# A nanobody against PhoB

The target was the phosphate regulon transcriptional regulatory protein PhoB (SphR).

Target sequence: MKKLGKTILIIEDEKPLLELLSSKLQFEGFDTTLADNGKDALQIALEKHPDLILLDIIIPQMDGITMLKQLRKDEWGQSVPVIVLTNLSSGETVVAAEESGVRDFLTKTDWKVSELVDKIKNALNIRTEDELAV

Starting nanobody, numbered sequentially along the chain: QVQLVESGGGLVQPGGSLRLSCAASGSVASMLIVGWYRQAPGEQRESVASMASESNIKYADSVKGRFTISRDNAKNTVALQMNSLKPEDTAVYYCHAIIEVGGRIRQYWGQGTQVTVSS

The predicted pose of the binder on its target:
């Protein structure tokens, strides 16, 4: 089995996109946990302590910026890596996410699986096979 | 280079039916996810139906049992059968697709078609 031993919490309210992201990351060897609203997502994150959170800011029950701010108040949640799914027109949202320690963004409307996987591996300090072999 | 064009909107009485169609043109390699969204005046755009496969379909609660999404991959078309229409279904309906080309995943939107349900 090609497992990396890392769990990614994916937070996205559009079920087909949520499952597409999950399927692509599972193929790359990650475990995934899914949430489709901010309230459940925060509870799952604080309960299960995923290694990384992939967060769509625009979600029901609790918006992603509010969820992120609450997450960062938790002792564990202060440092968990977060990658934000964004639309390019969300400049104010990007600033708010950066103020909560988010450094990595994925453009929802145009992305590659390899780019997402690289962002996740870098955030988790997982060295690539090329870096280890040479 | 992908365009989505909707058709089939119009005026219909409450309880009536409409079938919306969306044709994708251009260099379409793989439609991963197809869907329909709607926006009523003064409202946010909302998902109505989305489909990755015949076993992976989501409907908005307000349309379950009344609307059916389908796709024809050979023709690159998506349809929404709308039955038992209510005045609350009045909106501009948009076709949406997530398409993979050359390892890159992109979203596309149609320009919309008006559906009006009125006595």
């Amino acid at each position: 089995m090609k497992k990396l031993g890392k769990t990614i919490l994916i937070i996205e309210d559009e079920k087909p996109l949520l499952e597409l992201l999950s399927s692509k990351l599972q193929f790359e060897g990650f475990d995934t946990t899914l949430a489709d609203n901010g309230k459940d997502a925060l509870q799952i994150a604080l309960e299960k302590h995923p290694d990384l959170i992939l967060l769509d800011i625009i979600i029901p029950q609790m918006d992603g910026i509010t969820m992120l701010k609450q997450l960062r108040k938790d002792e564990w949640g202060q440092s968990v890596p977060v990658i934000v799914l964004t639309n390019l027109s969300s400049g104010e949202t990007v600033v708010a996410a950066e103020e909560s320690g988010v450094r990595d963004f994925l453009t929802k409307t145009d992305w590659k699986v390899s780019e997402l996987v690289d962002k996740i591996k870098n955030a988790l300090n997982i060295r690539t096979e090329d870096e280890l072999a040479v | 280079q992908v365009q989505l064009v909707e058709s089939g909107g119009g005026l219909v009485q409450p309880g009536g039916s409409l079938r919306l169609s969306c044709a994708a043109s251009g260099s379409v390699a793989s439609m991963l996810i197809v869907g329909w969204y709607r926006q009523a005046p003064g409202e946010q755009r909302e998902s109505v139906a989305s489909m990755a496969s015949e076993s992976n379909i989501k409907y908005a609660d307000s349309v379950k049992g009344r609307f059916t999404i389908s796709r024809d991959n050979a023709k690159n078309t998506v349809a929404l059968q709308m039955n038992s229409l209510k005045p609350e279904d009045t909106a501009v309906y948009y076709c949406h697709a997530i398409i993979e080309v050359g390892g890159r995943i992109r979203q596309y939107w149609g320009q919309g078609t008006q559906v009006t349900v009125s006595s």

All structures and effects on binding described here were computed, not measured.

## CDR2 and the CDR3 strand

The first variant, K58A/Q107Y, scored above the starting design and became the current lead. In CDR2, Lys58 had packed against the target's Lys15, whereas alanine only grazed Lys15 and Pro16. In CDR3, Tyr107 kept the glutamine's packing and backbone hydrogen bond with PhoB's Thr109, and traded a hydrogen bond to Lys108 for packing against it. Separating two lysines may have relieved repulsion, but neither change could be credited individually.

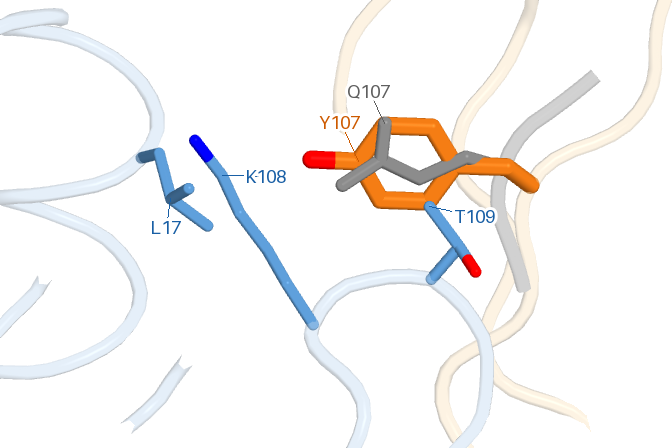
Q107Y beside target Leu17, Lys108 and Thr109, with the old side chain gray, the new one orange and target residues blue. In every panel, a dashed line is a polar contact in that particular model; the text goes by what most predictions agree on, which may be fewer bonds.

N56Y/R106N scored far below the current lead. The binder's Asn56 had packed on target Lys15 and Pro16, and its Arg106 had formed a salt bridge with Asp110. The variant could not be placed reliably on PhoB, so its contacts were unknown and the responsibility could not be divided.

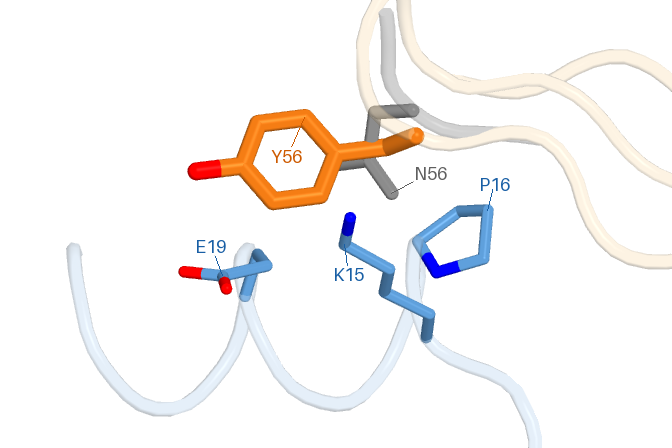
N56Y laid onto the earlier pose, near target Lys15, Pro16 and Glu19.

I105A/Y107K was a much poorer predicted binder. Ile105 had packed on the target's Trp111 and Val113, and Tyr107 on Lys108 and Thr109, each also making a backbone hydrogen bond. Again, no trustworthy pose emerged. Lost hydrophobic surface or a new positive charge near PhoB's Lys108 could have been the cause.

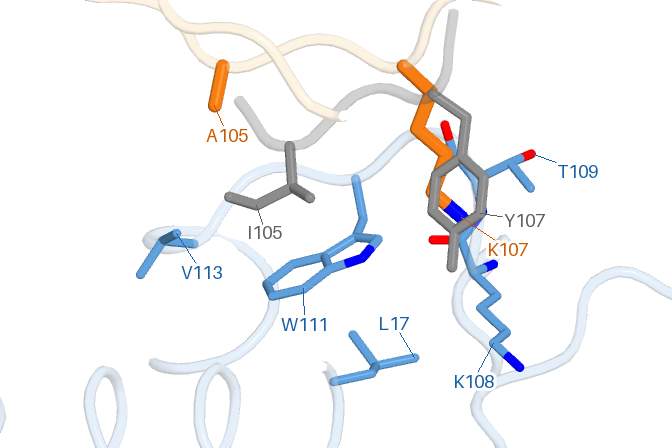
I105A/Y107K laid onto the earlier pose, with target Leu17, Lys108, Thr109, Trp111 and Val113.

## Facing the helix and its preceding loop

The CDR3 change I98V was predicted to be beneficial and was carried forward. Ile98 had made no consistent contact with PhoB, and valine only brushed Leu20 in the target helix. However, the binder's Ile105 now also packed on Leu20, suggesting that removing one methyl group let the neighboring hydrophobic side chains settle together.

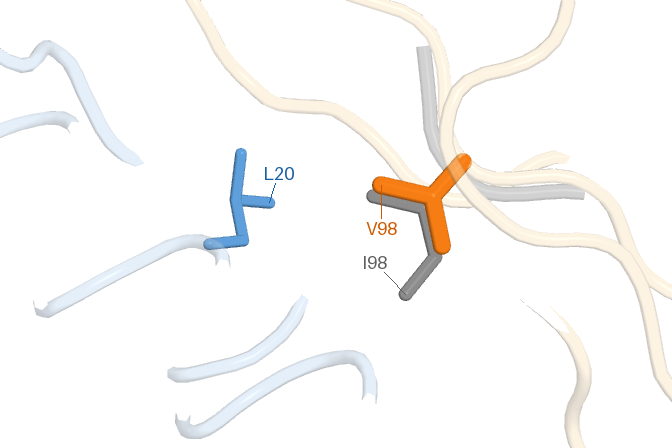
I98V near target Leu20.

The predicted effect of A58F was positive, and this variant became the current lead. Ala58 had by then been packing on the target's Glu14 alone, while phenylalanine reached Asp13, Glu14 and Pro16. A broad, uncharged ring probably suited this junction of loop and helix, since aromatic rings pack well against proline and the nonpolar parts of acidic side chains.

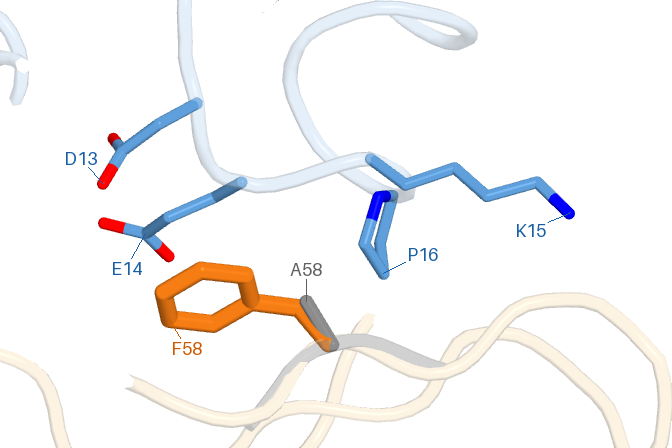
A58F with target Asp13, Glu14, Lys15 and Pro16.

## The CDR3 turn and CDR2 position 57

G103N was predicted to be neutral and was not kept. Asparagine preserved the glycine's backbone hydrogen bond with target Val113 and added hydrogen bonds to Ser114. Such bonds at the edge of an interface may do little more than replace bonds to water.

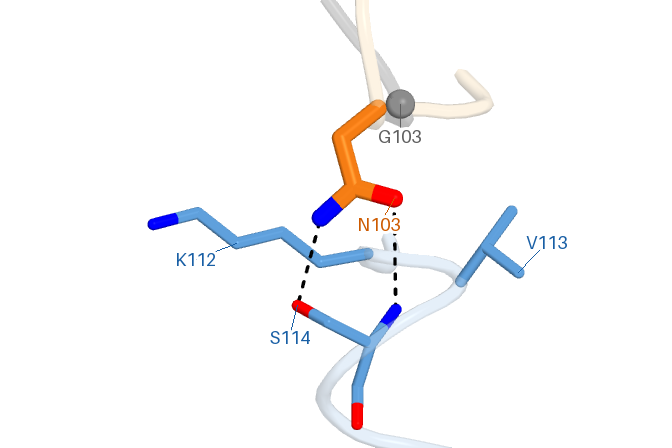
G103N beside target Lys112, Val113 and Ser114.

I57Q scored level with the current lead, which stayed in place. Isoleucine and glutamine both made only glancing contact with PhoB's Lys15 and Pro16, so there was apparently little hydrophobic packing to lose.

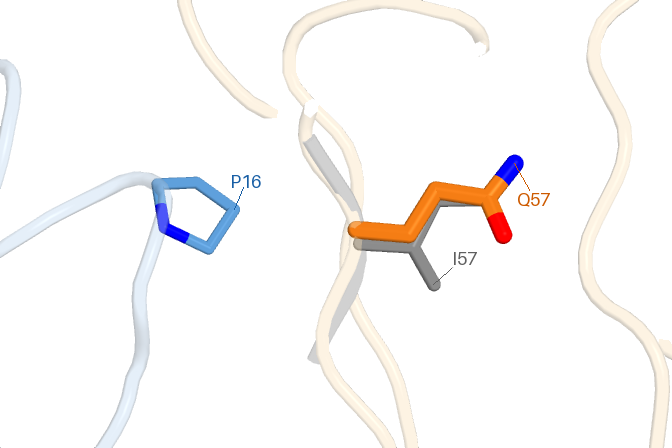
I57Q near target Pro16.

The predicted effect of I57K was negligible, and it was set aside. Lysine skimmed the same two target residues as isoleucine. Tolerance of a positive charge so near Lys15 suggested that this side chain pointed mostly into solvent.

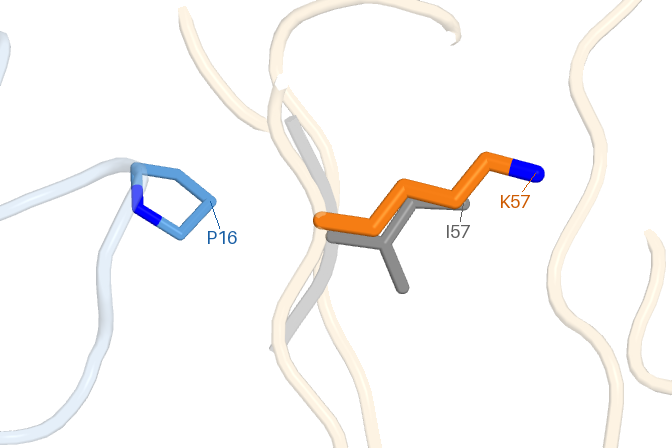
I57K near target Pro16.

## Positions 58 and 107 and the CDR3 turn

F58R/Y107Q was expected to be a much weaker binder. Gln107 retained the tyrosine's contacts with target Thr109. Arg58 still touched Pro16, but left Asp13 and Glu14 for packing on Lys15 and a salt bridge with Glu19. Meanwhile, the framework residues Tyr37 and Ser47 lost their hydrogen bonds to PhoB's Glu14, and the binder's Ile33 lost contact with Leu17. The new salt bridge apparently could not offset this rearrangement, although the two changes were not tested separately.

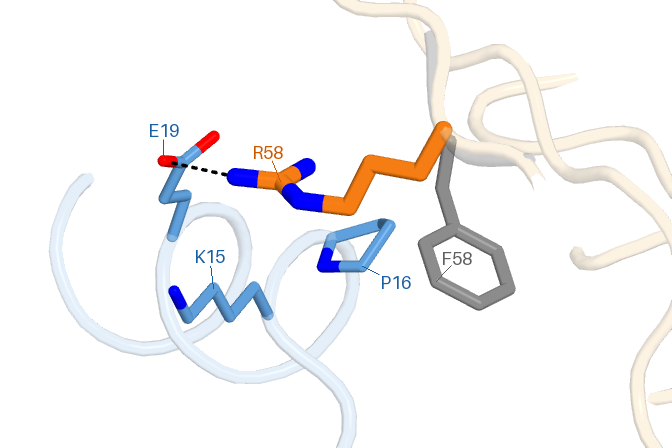
F58R with the old binder laid onto the new pose, near target Lys15, Pro16 and Glu19.

G103E scored about the same as the current lead and was not adopted. Glutamate kept the backbone bond to target Val113, packed on Lys112 and Ser114, and hydrogen-bonded to Ser114. As with asparagine, extra contacts brought no predicted gain, suggesting that the backbone bond common to all three residues mattered more.

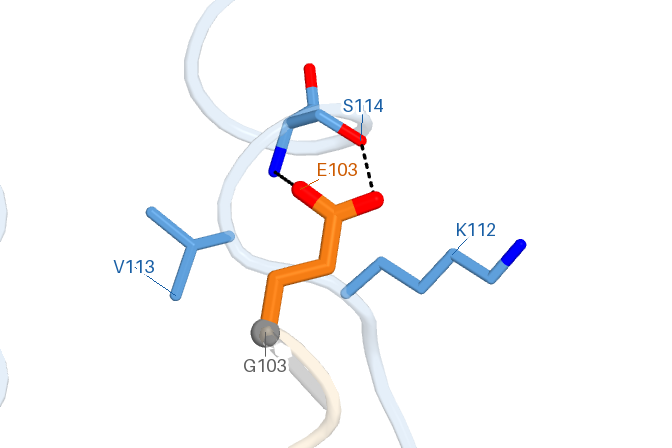
G103E beside target Lys112, Val113 and Ser114.

G102D was predicted to be neutral, leaving the current lead unchanged. Neither glycine nor aspartate at this CDR3 position made a lasting contact with PhoB, so the added charge presumably remained in water.

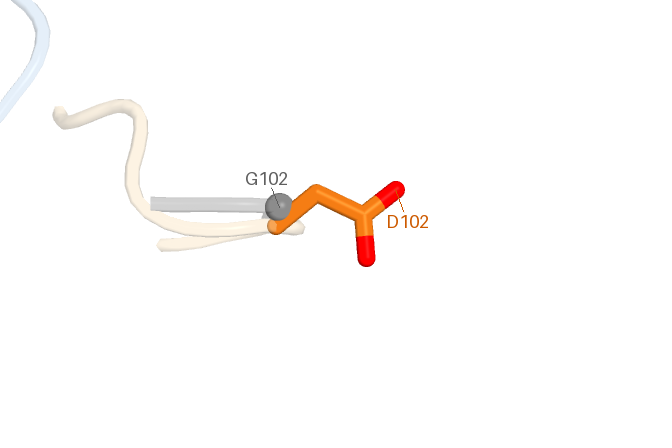
G102D, with no target residue close enough to be drawn.

F58E was predicted to be strongly deleterious. The phenylalanine's packing on target Asp13, Glu14 and Pro16 gave way to contact with Lys15 alone. The binder's Tyr37 and Ser47 lost their bonds to Glu14, and its Ser55 lost a backbone bond to Lys15. Repulsion from the acidic loop may have contributed. Arginine had also been accompanied by loss of the Glu14 bonds, however, so the missing ring was the simpler shared explanation.

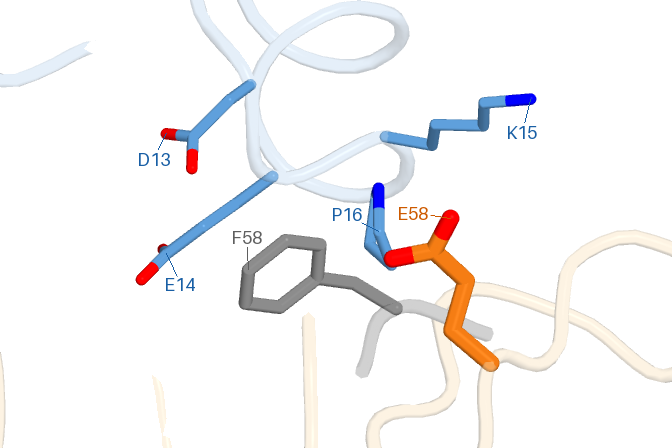
F58E with target Asp13, Glu14, Lys15 and Pro16.

## The arginines facing Asp110

R106S scored on a par with the current lead and was not retained. Arginine's packing and salt bridge with Asp110, in the target's strand, were replaced by a serine hydrogen bond to the same residue. This salt bridge therefore seemed dispensable, which shifted suspicion for the earlier N56Y/R106N result toward position 56.

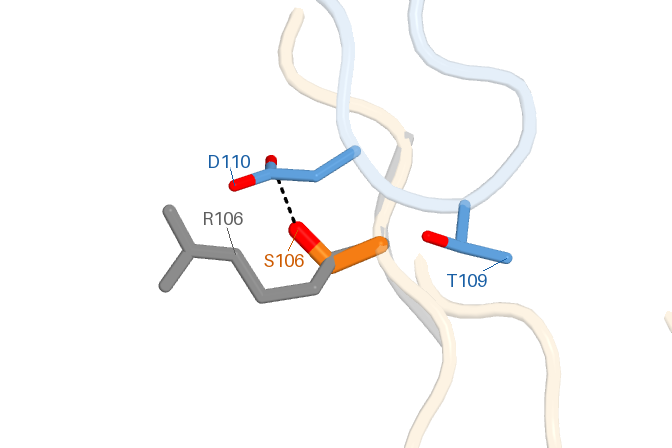
R106S beside target Thr109 and Asp110.

R104L was a poorer predicted binder. Arg104 had formed a salt bridge with target Asp110 while packing on the like-charged Lys112. Leucine packed on Asp110, Trp111 and Lys112 but could not pair with a charge, and the binder's Arg106 also stopped packing on Asp110. The salt bridge at position 104 was apparently worth more than added nonpolar contact and relief from repulsion.

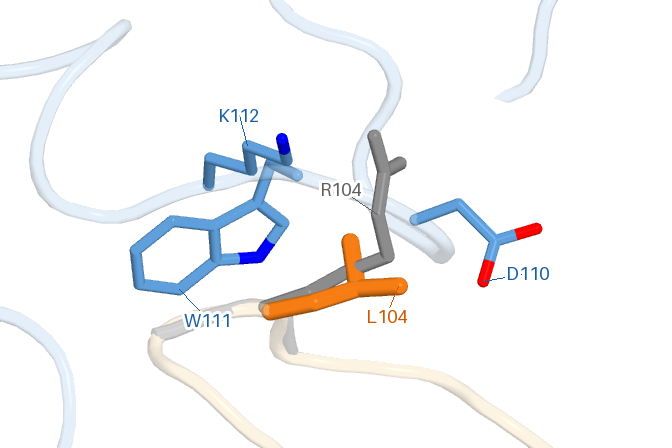
R104L with target Asp110, Trp111 and Lys112.

## CDR2 around Glu14 and Pro16

The predicted effect of S50D was strongly negative. Ser50 had lightly touched PhoB's Glu14 and Pro16. Aspartate packed on Pro16, but the binder's Tyr37 and Ser47 lost their bonds to Glu14, and its Ile33 parted from Leu17. A carboxylate this close probably repelled Glu14 from its partners.

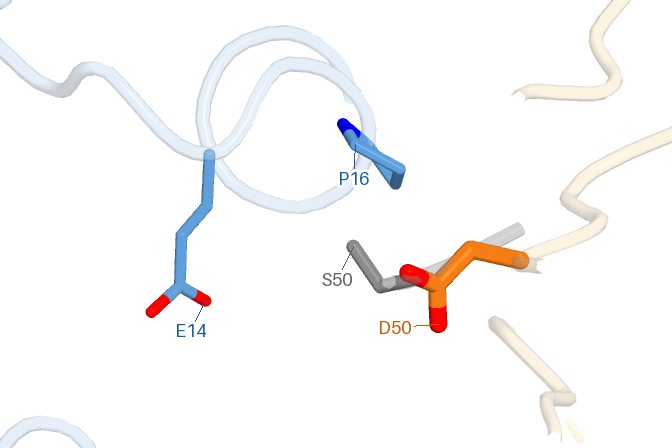
S50D near target Glu14 and Pro16.

N56H scored far below the current lead. Asn56 had packed on target Lys15 and Pro16 and hydrogen-bonded to Glu19, whereas histidine only packed on Glu19. The bonds from binder Tyr37 and Ser47 to Glu14, and from Ser55 to Lys15, also disappeared. Together with the tyrosine variant, this suggested that a ring fitted poorly where the compact amide had sat.

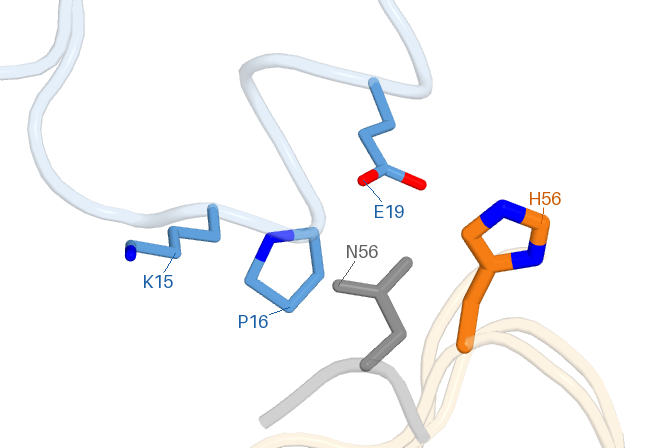
N56H with target Lys15, Pro16 and Glu19.

## What PhoB wants from a binder

The best design carried K58F/I98V/Q107Y and was expected to be a much stronger binder than the starting nanobody, with a confidently predicted interface.

Final sequence: QVQLVESGGGLVQPGGSLRLSCAASGSVASMLIVGWYRQAPGEQRESVASMASESNIFYADSVKGRFTISRDNAKNTVALQMNSLKPEDTAVYYCHAVIEVGGRIRYYWGQGTQVTVSS

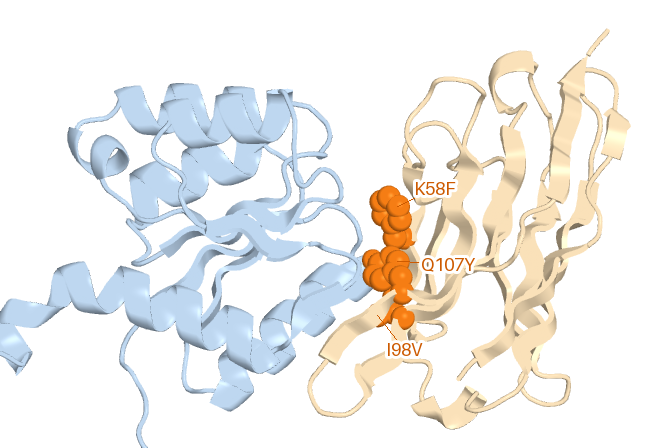
The final complex, with PhoB pale blue, the nanobody pale orange and side chains that differ from the start as orange spheres.

Around the target's Asp13 to Glu19, the predictions favored an aromatic ring at binder position 58, a compact amide at 56 and a small, uncharged residue at 50. Hydrogen bonds from framework Tyr37 and Ser47 to Glu14 appeared central, as they were absent from every much poorer variant whose contacts could be read.

Further along the helix, the target's Leu20 was covered by the binder's hydrophobic Leu32, Ile33 and Ile105, with valine favored over isoleucine at 98. Binder Glu100 paired with Lys24, although this contact was never tested.

Along the target's Thr109 to Val113, the models retained backbone hydrogen bonds from CDR3 positions 103, 105 and 107 and favored Arg104 opposite Asp110. Ile105 and Tyr107 were supported only by paired changes. Positions 57, 102, 103 and 106 tolerated the polar replacements tried, without gain.

The predictions argued against charge at 58, an acid at 50, rings at 56 and trading the salt bridge at 104 for hydrophobic packing.